# Designing a minibinder for the cell shape determination protein CcmA

Target, CcmA from Pseudomonadota (possibly a single domain): MWGNSKKGKVGKIQTLIGHGTEIKGDISFVSGLHLDGSIEGNLLAAEGAQGVVIISEQGQVSGDVHVPYLILNGTVNGDVHVSERIELHQKARVNGNVYYNLMEMSVGAEINGNMVHKKPLQSPRLEHDKDKKTKAETSISAKPAS

Starting binder: SDPSNPEKPAEPPYSKKIKKFEKFLKKNGIKYKKFERERDGKNEIYFALDADQEDMKKINKFLKKQ

The two are predicted to dock like this:
Amino acid sequence: MWGNSKKGKVGKIQTLIGHGTEIKGDISFVSGLHLDGSIEGNLLAAEGAQGVVIISEQGQVSGDVHVPYLILNGTVNGDVHVSERIELHQKARVNGNVYYNLMEMSVGAEINGNMVHKKPLQSPRLEHDKDKKTKAETSISAKPAS
Amino acid sequence: SDPSNPEKPAEPPYSKKIKKFEKFLKKNGIKYKKFERERDGKNEIYFALDADQEDMKKINKFLKKQ
Repeated sequence: MWGNSKKGKVGKIQTLIGHGTEIKGDISFVSGLHLDGSIEGNLLAAEGAQGVVIISEQGQVSGDVHVPYLILNGTVNGDVHVSERIELHQKARVNGNVYYNLMEMSVGAEINGNMVHKKPLQSPRLEHDKDKKTKAETSISAKPAS
Repeated sequence: SDPSNPEKPAEPPYSKKIKKFEKFLKKNGIKYKKFERERDGKNEIYFALDADQEDMKKINKFLKKQ
């Protein structure tokens, strides 16, 4: 049924990239991904993906990361775009910018770049979608008020 | 018979780093929530940050000085 026999801790991790594995190229995925190896390329969640990406202490990405949920305790050499929530653990290292909606961090994380808050669009799914691009830019422009 | 810490000029303990960071956030008027989260049987302290871009630059600078 479900693979509860092992740990039953997290939802389904569909992709595991183990220690010592090196991938060259972009990786696209739709479910949870756990990285203990290295990627030379971008790590890209598919449209509408809701899986968690876990980059462990041994995990490394040389390229950009675009995901909805990120638990980071390893290294990203590039920019990080997290549309929902990022958790920066004690050994997290990002050499690039981090664009986030919700951020939770432990002391010890290092970001060698800017941490830029990107508010999500208000959820206009029921009402009006025609001017999404204008609304998105307006939301970003209105952020300097604080 | 306690050789755990005789007289080493070690880095401050992690709890002290957390207190320094919390003081920094308060001193700069940066809103945050401090909470604990259990991962792998280990409780760690996290900060949910509500900071604008200028404040995030100050945070980043503070963290690099550690």

All structures here are computed, and every binding outcome is a prediction drawn from a modeled interface, not a measurement.

## Step 1

In the binder's second helix, M56 packs against target Y100 and M115, while I59 grazes target M105. True or false: M56L+I59N would boost predicted affinity.

False; predicted affinity goes down. The variant cannot be placed reliably. A shorter side chain at 56 and a polar one at 59 may both suit this hydrophobic patch less well.

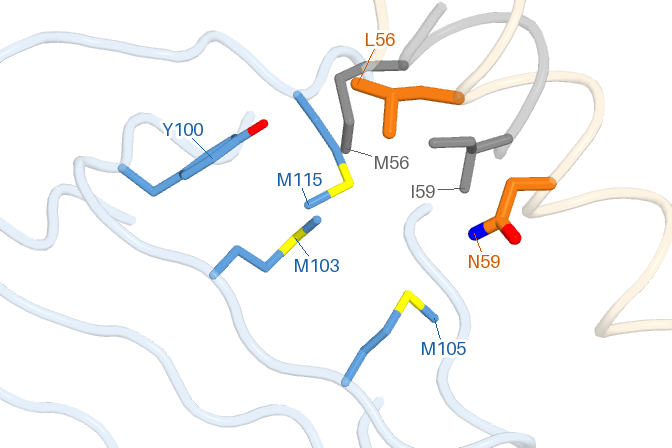
M56L+I59N near target Y100, M103, M105 and M115, with old side chains gray, new ones orange and target residues blue. Only one of the repeated predictions is pictured each time, with dashes for its possible hydrogen bonds; the description keeps to bonds found in a majority of the models.

## Step 2

Binder Y46 hydrogen-bonds to target H89, F47 pairs backbones with target M105, N60 hydrogen-bonds to the target backbone at I111 and G113, and D40 has no steady partner. Does D40E+Y46I+F47I+N60M strengthen the modeled hold?

No, predicted binding gets much weaker, with no dependable pose. Methionine cannot reproduce N60's side-chain hydrogen bonds, one possible cause among several.

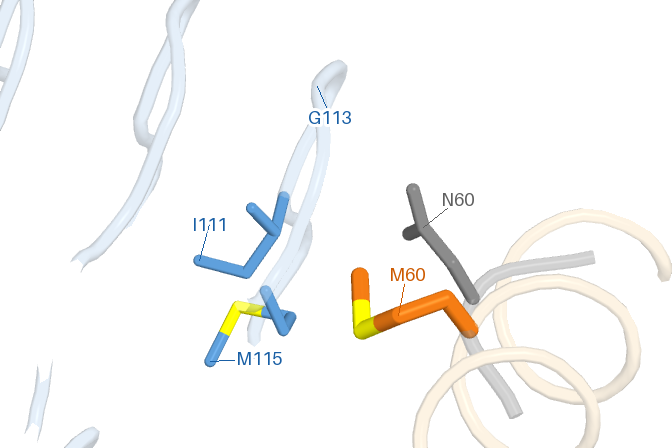
N60M near target I111, G113 and M115.

## Step 3

Binder R37 forms salt bridges with target E87 and E104. K17 and A51 barely reach the target, and D40 lacks steady contact. Does K17R+R37V+D40E+A51G leave the target bound more firmly than the running best does?

No, less firmly, by prediction, and the pose is uncertain. Valine removes the positive charge between two glutamates, a plausible contributor.

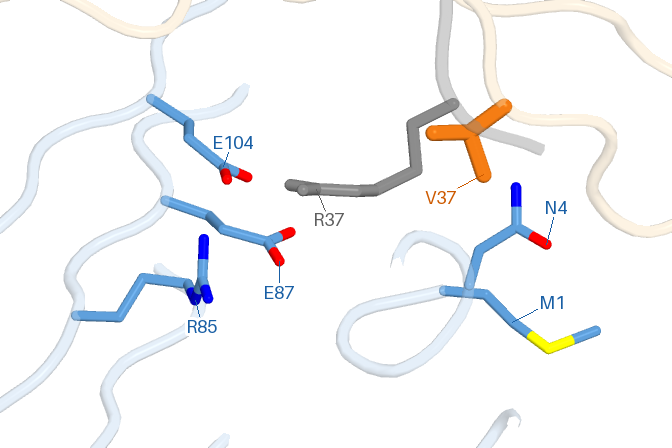
R37V with target R85, E87 and E104.

## Step 4

R39, on the binder's first strand, brushes target I71, E87 and H89. Does R39F improve predicted binding, or is it a liability?

Neither; it is predicted to be about neutral and is not kept. The ring packs against target N73 and H89, perhaps only making up for what arginine offered.

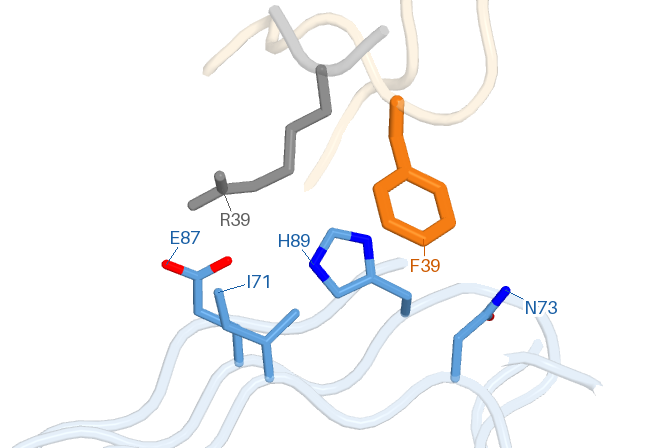
R39F near target I71, N73, E87 and H89.

## Step 5

On the binder's second strand, I45 and F47 make backbone hydrogen bonds to target S106 and M105, respectively. Up, down or flat: predicted binding after I45F+F47I?

Far down, in a prediction that yields no trustworthy pose. The new residues could make the same backbone bonds, so side-chain shape may matter for seating this strand.

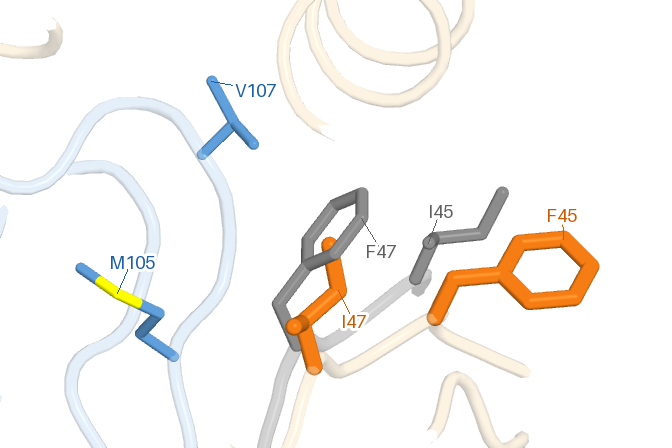
I45F+F47I near target M105 and V107.

## Step 6

Binder F35 rests on target E104, and F47 pairs with target M105. True or false: F35Y+F47K would raise predicted affinity.

False; predicted affinity drops sharply and placement is unreliable. Lysine may put a charge where the binder needs hydrophobic bulk, though F35Y could also contribute.

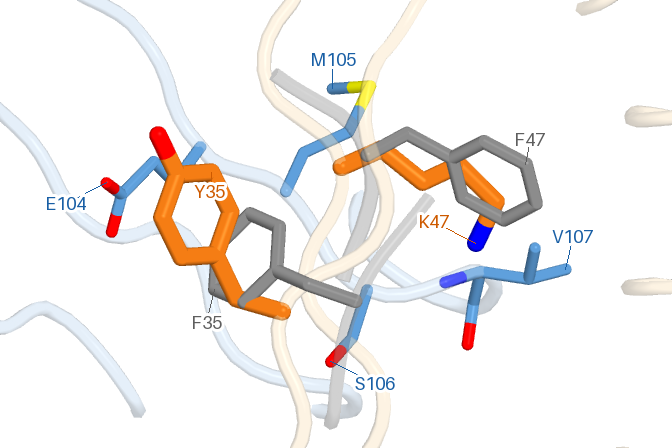
F35Y+F47K, laid onto the earlier pose, near target E104, M105, S106 and V107.

## Step 7

Binder F47 and L49 pair with the target backbone at M105 and M103. E44 skims target H89, Q90 and S106, while K42 has no steady contact. Does K42L+E44D+F47L+L49F tighten the modeled grip?

No, the predicted grip is far weaker and the pose unresolved. Each variant replacing F47 has fared badly, suggesting its ring matters, though none changes it alone.

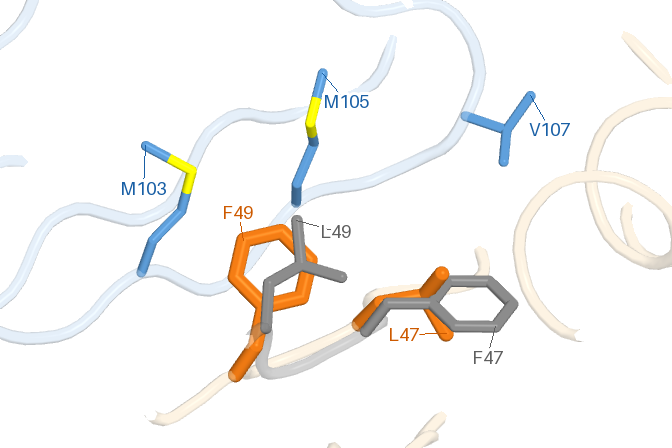
F47L+L49F near target M103, M105 and V107.

## Step 8

In the binder's first helix, Y14 lies against target Q90, and K17 just reaches target V107. Would Y14L+K17Y hold the target more firmly than the running best?

No, much less firmly, according to the prediction. With no reliable pose, the contacts cannot say why.

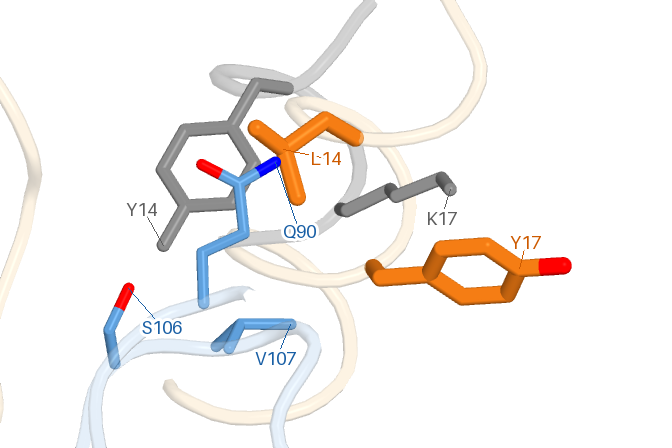
Y14L+K17Y near target Q90, S106 and V107.

## Step 9

Binder P13 has no lasting target contact, and R39 grazes target I71, E87 and H89. Is P13E+R39Y an improvement or a liability?

Neither; predicted binding is about level, and the pair is dropped. E13 finds no partner and Y39 packs on target H89. Again, a ring at 39 seems tolerated without helping.

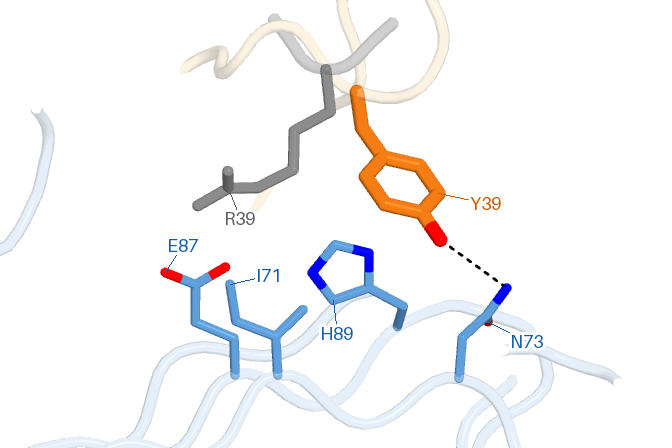
R39Y near target I71, N73, E87 and H89.

## Step 10

Binder F21 packs on target V107, and A48 lightly touches target M103 and E104. Up, down or flat: binding after F21M+A48Q?

Down, as modeled. M21 still meets V107 and Q48 packs against target L102 and E104, but binder M56 loses target Y100. The bulkier glutamine may shift the binder, or the lost ring may matter.

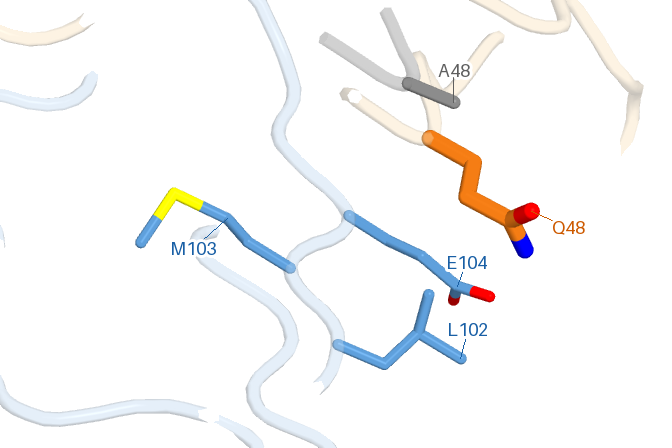
A48Q near target L102, M103 and E104.

## Step 11

D52, in a binder loop, makes no steady target contact. True or false: D52S would boost predicted affinity.

True, predicted affinity goes up, and this becomes the running best. Serine finds no stable partner either, so contacts do not explain the gain.

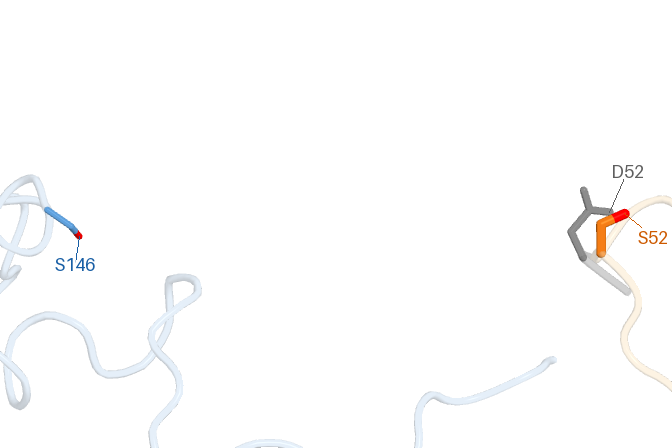
D52S with target S146.

## Step 12

Binder Y14 packs on target Q90, and I45's backbone hydrogen-bonds to target S106. Does Y14L+I45Y strengthen the hold?

No, predicted binding weakens. Y45 keeps the backbone bond, but L14 only grazes target Q90 and V107, and binder K64 loses target N112. Leucine may lack the reach needed at 14.

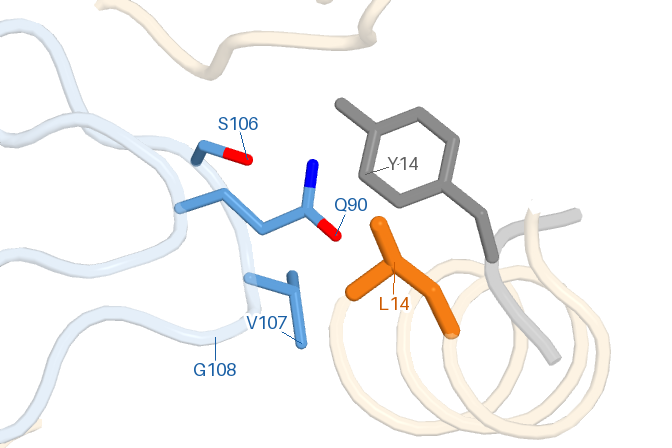
Y14L near target Q90, S106, V107 and G108.

## Step 13

Binder Y14 rests against target Q90, while A48 skims target M103 and E104. Does Y14T+A48S bind more firmly than the running best?

No, less firmly in the model. S48 touches as lightly as alanine did, and T14 hardly reaches Q90, again suggesting that length matters at 14.

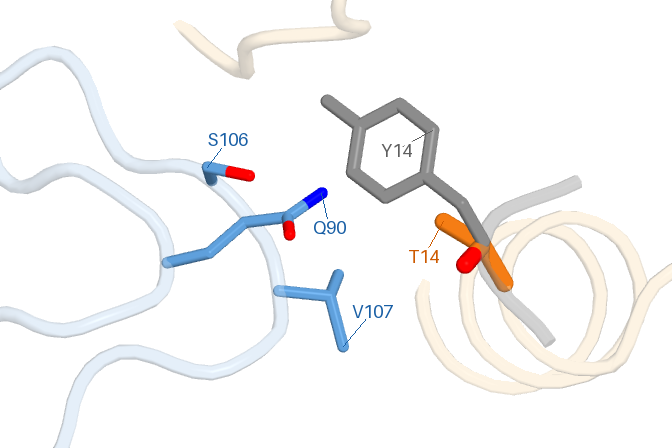
Y14T near target Q90, S106 and V107.

## Step 14

In the running best, K17 packs on target V107 and F35 on target E104. Does K17Q+F35Y improve binding, or is it a liability?

It is a large predicted liability. Both new residues keep those partners, so the contacts leave the drop unexplained.

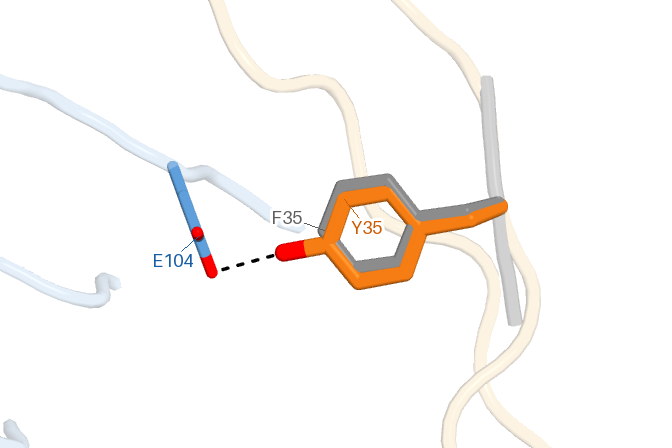
F35Y beside target E104, with the old binder laid onto the new pose.

## Step 15

Binder Y46 packs on target E87, H89, M105 and S106 and hydrogen-bonds to H89. L49 pairs with target M103 and packs on M105. Up, down or flat: binding after Y46M+L49I?

Far up, by prediction, and both replacements enter the running best. M46 packs on target H89, E104, M105 and S106, while I49 keeps leucine's contacts. Binder E44 gains hydrogen bonds to target H89 and S106, although a few packing contacts elsewhere disappear.

Flexible methionine may let E44 settle against the target, and β-branched isoleucine may steady the strand. Neither is tested alone.

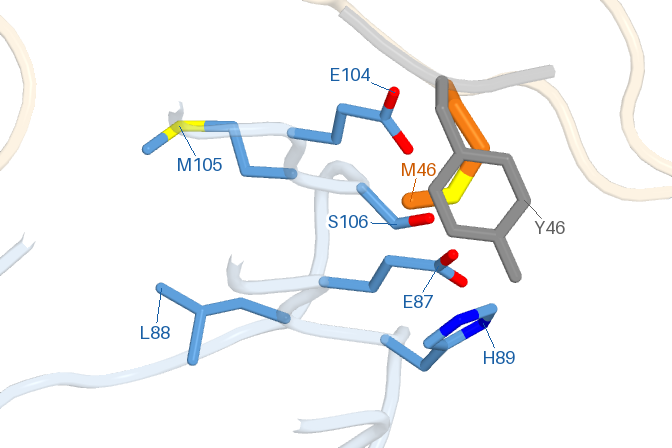
Y46M near target E87, H89, E104, M105 and S106, with the old binder laid onto the new pose.

## Step 16

Binder Y14 now contacts target Q90 and V107, and R39 packs on target I71 and forms a salt bridge with E87. D40 has no steady partner, and Q53 brushes target M115 and V116. True or false: Y14M+R39M+D40E+Q53D would raise predicted affinity.

True, predicted affinity rises, and all four carry forward. M14 retains the packing, and M39 lies against target I71, N73 and H89. E40 hydrogen-bonds to target N73 and the E57 backbone, despite E57's like charge. D53 packs on target V116 and hydrogen-bonds to the H117 backbone.

The broader interface probably outweighs the lost salt bridge and the hydrogen bonds given up at binder positions 14 and 44.

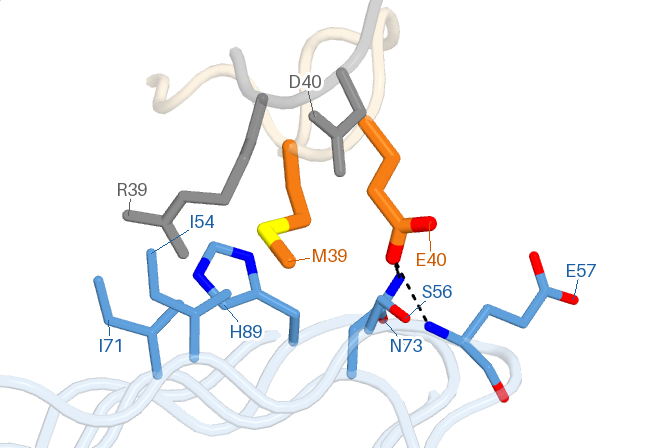
R39M+D40E near target S56, E57, I71, N73 and H89, with the old binder laid onto the new pose.

## Step 17

Binder K17 now only grazes target V107. Does K17W strengthen the hold?

No, predicted binding gets weaker. Tryptophan also barely meets V107, and binder D53 loses its packing on target V116. The added bulk may nudge the binder without adding useful contact.

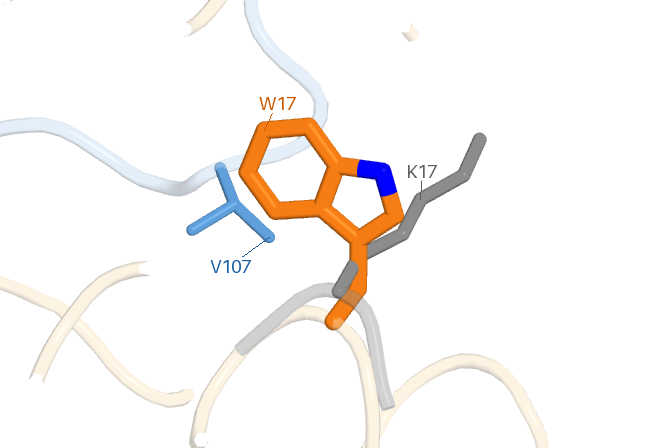
K17W beside target V107.

## Step 18

Binder F21 packs on target V107, E44 hydrogen-bonds to target H89 and Q90, I49 pairs with target M103, and D53 contacts target V116 and H117. Does F21M+E44Q+I49Y+D53Q leave the target more firmly bound than the running best does?

No, far less firmly, as predicted. M21 keeps its contact, and Q44 and Q53 keep their hydrogen bonds but pack less. Y49 loses the backbone pairing with M103, and binder I18 loses V107. A ring at 49 may pry the strands apart, though its effect is not isolated.

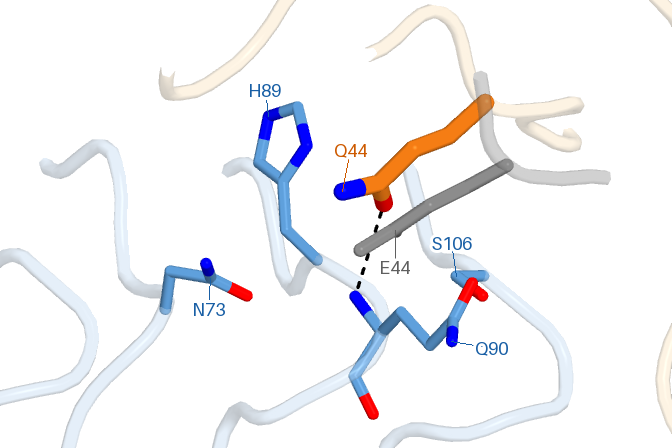
E44Q near target N73, H89, Q90 and S106.

## The final design

The best design comes from step 16 and carries Y14M+R39M+D40E+Y46M+L49I+D52S+Q53D. It has a confidently modeled interface and is predicted to bind far better than the start.

Final binder: SDPSNPEKPAEPPMSKKIKKFEKFLKKNGIKYKKFEREMEGKNEIMFAIDASDEDMKKINKFLKKQ

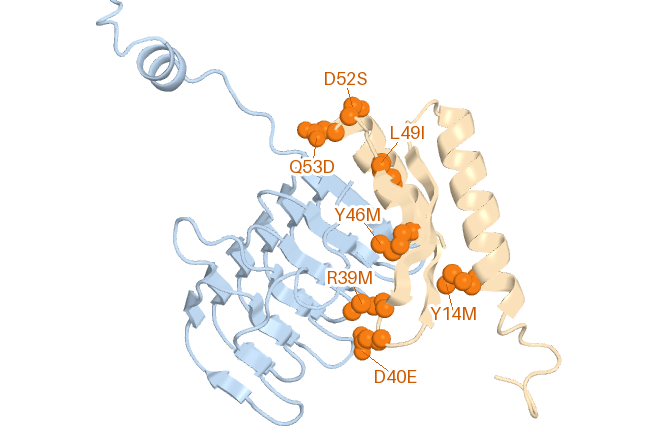
The final complex, with the target pale blue, the binder pale orange and side chains that differ from the start as orange spheres.

## What the predictions favor against CcmA

The predictions favor a binder strand laid along target M103 to S106, held by backbone hydrogen bonds from I45, F47 and I49. They favor flexible methionine at 46, phenylalanine at 47 and an aliphatic residue at 49.

On one side, hydrophobic binder residues M14, I18 and F21 cover target V107. On the other, binder M56 and L63 meet the target's Y100 and methionines, while N60 and D53 hydrogen-bond to its backbone. Binder R37 supplies positive charge for target E87 and E104, beside F35, and binder M39, E40 and E44 engage the region around target N73 and H89. Serine is favored over aspartate at binder position 52, for unclear reasons.

In the binder, the predictions discourage tryptophan at 17. More tentatively, since these replacements only come in groups, they discourage replacing F21, F47, R37, M56 or N60, shortening 14 to leucine or threonine, tyrosine at 35, and aromatic rings at 45 or 49.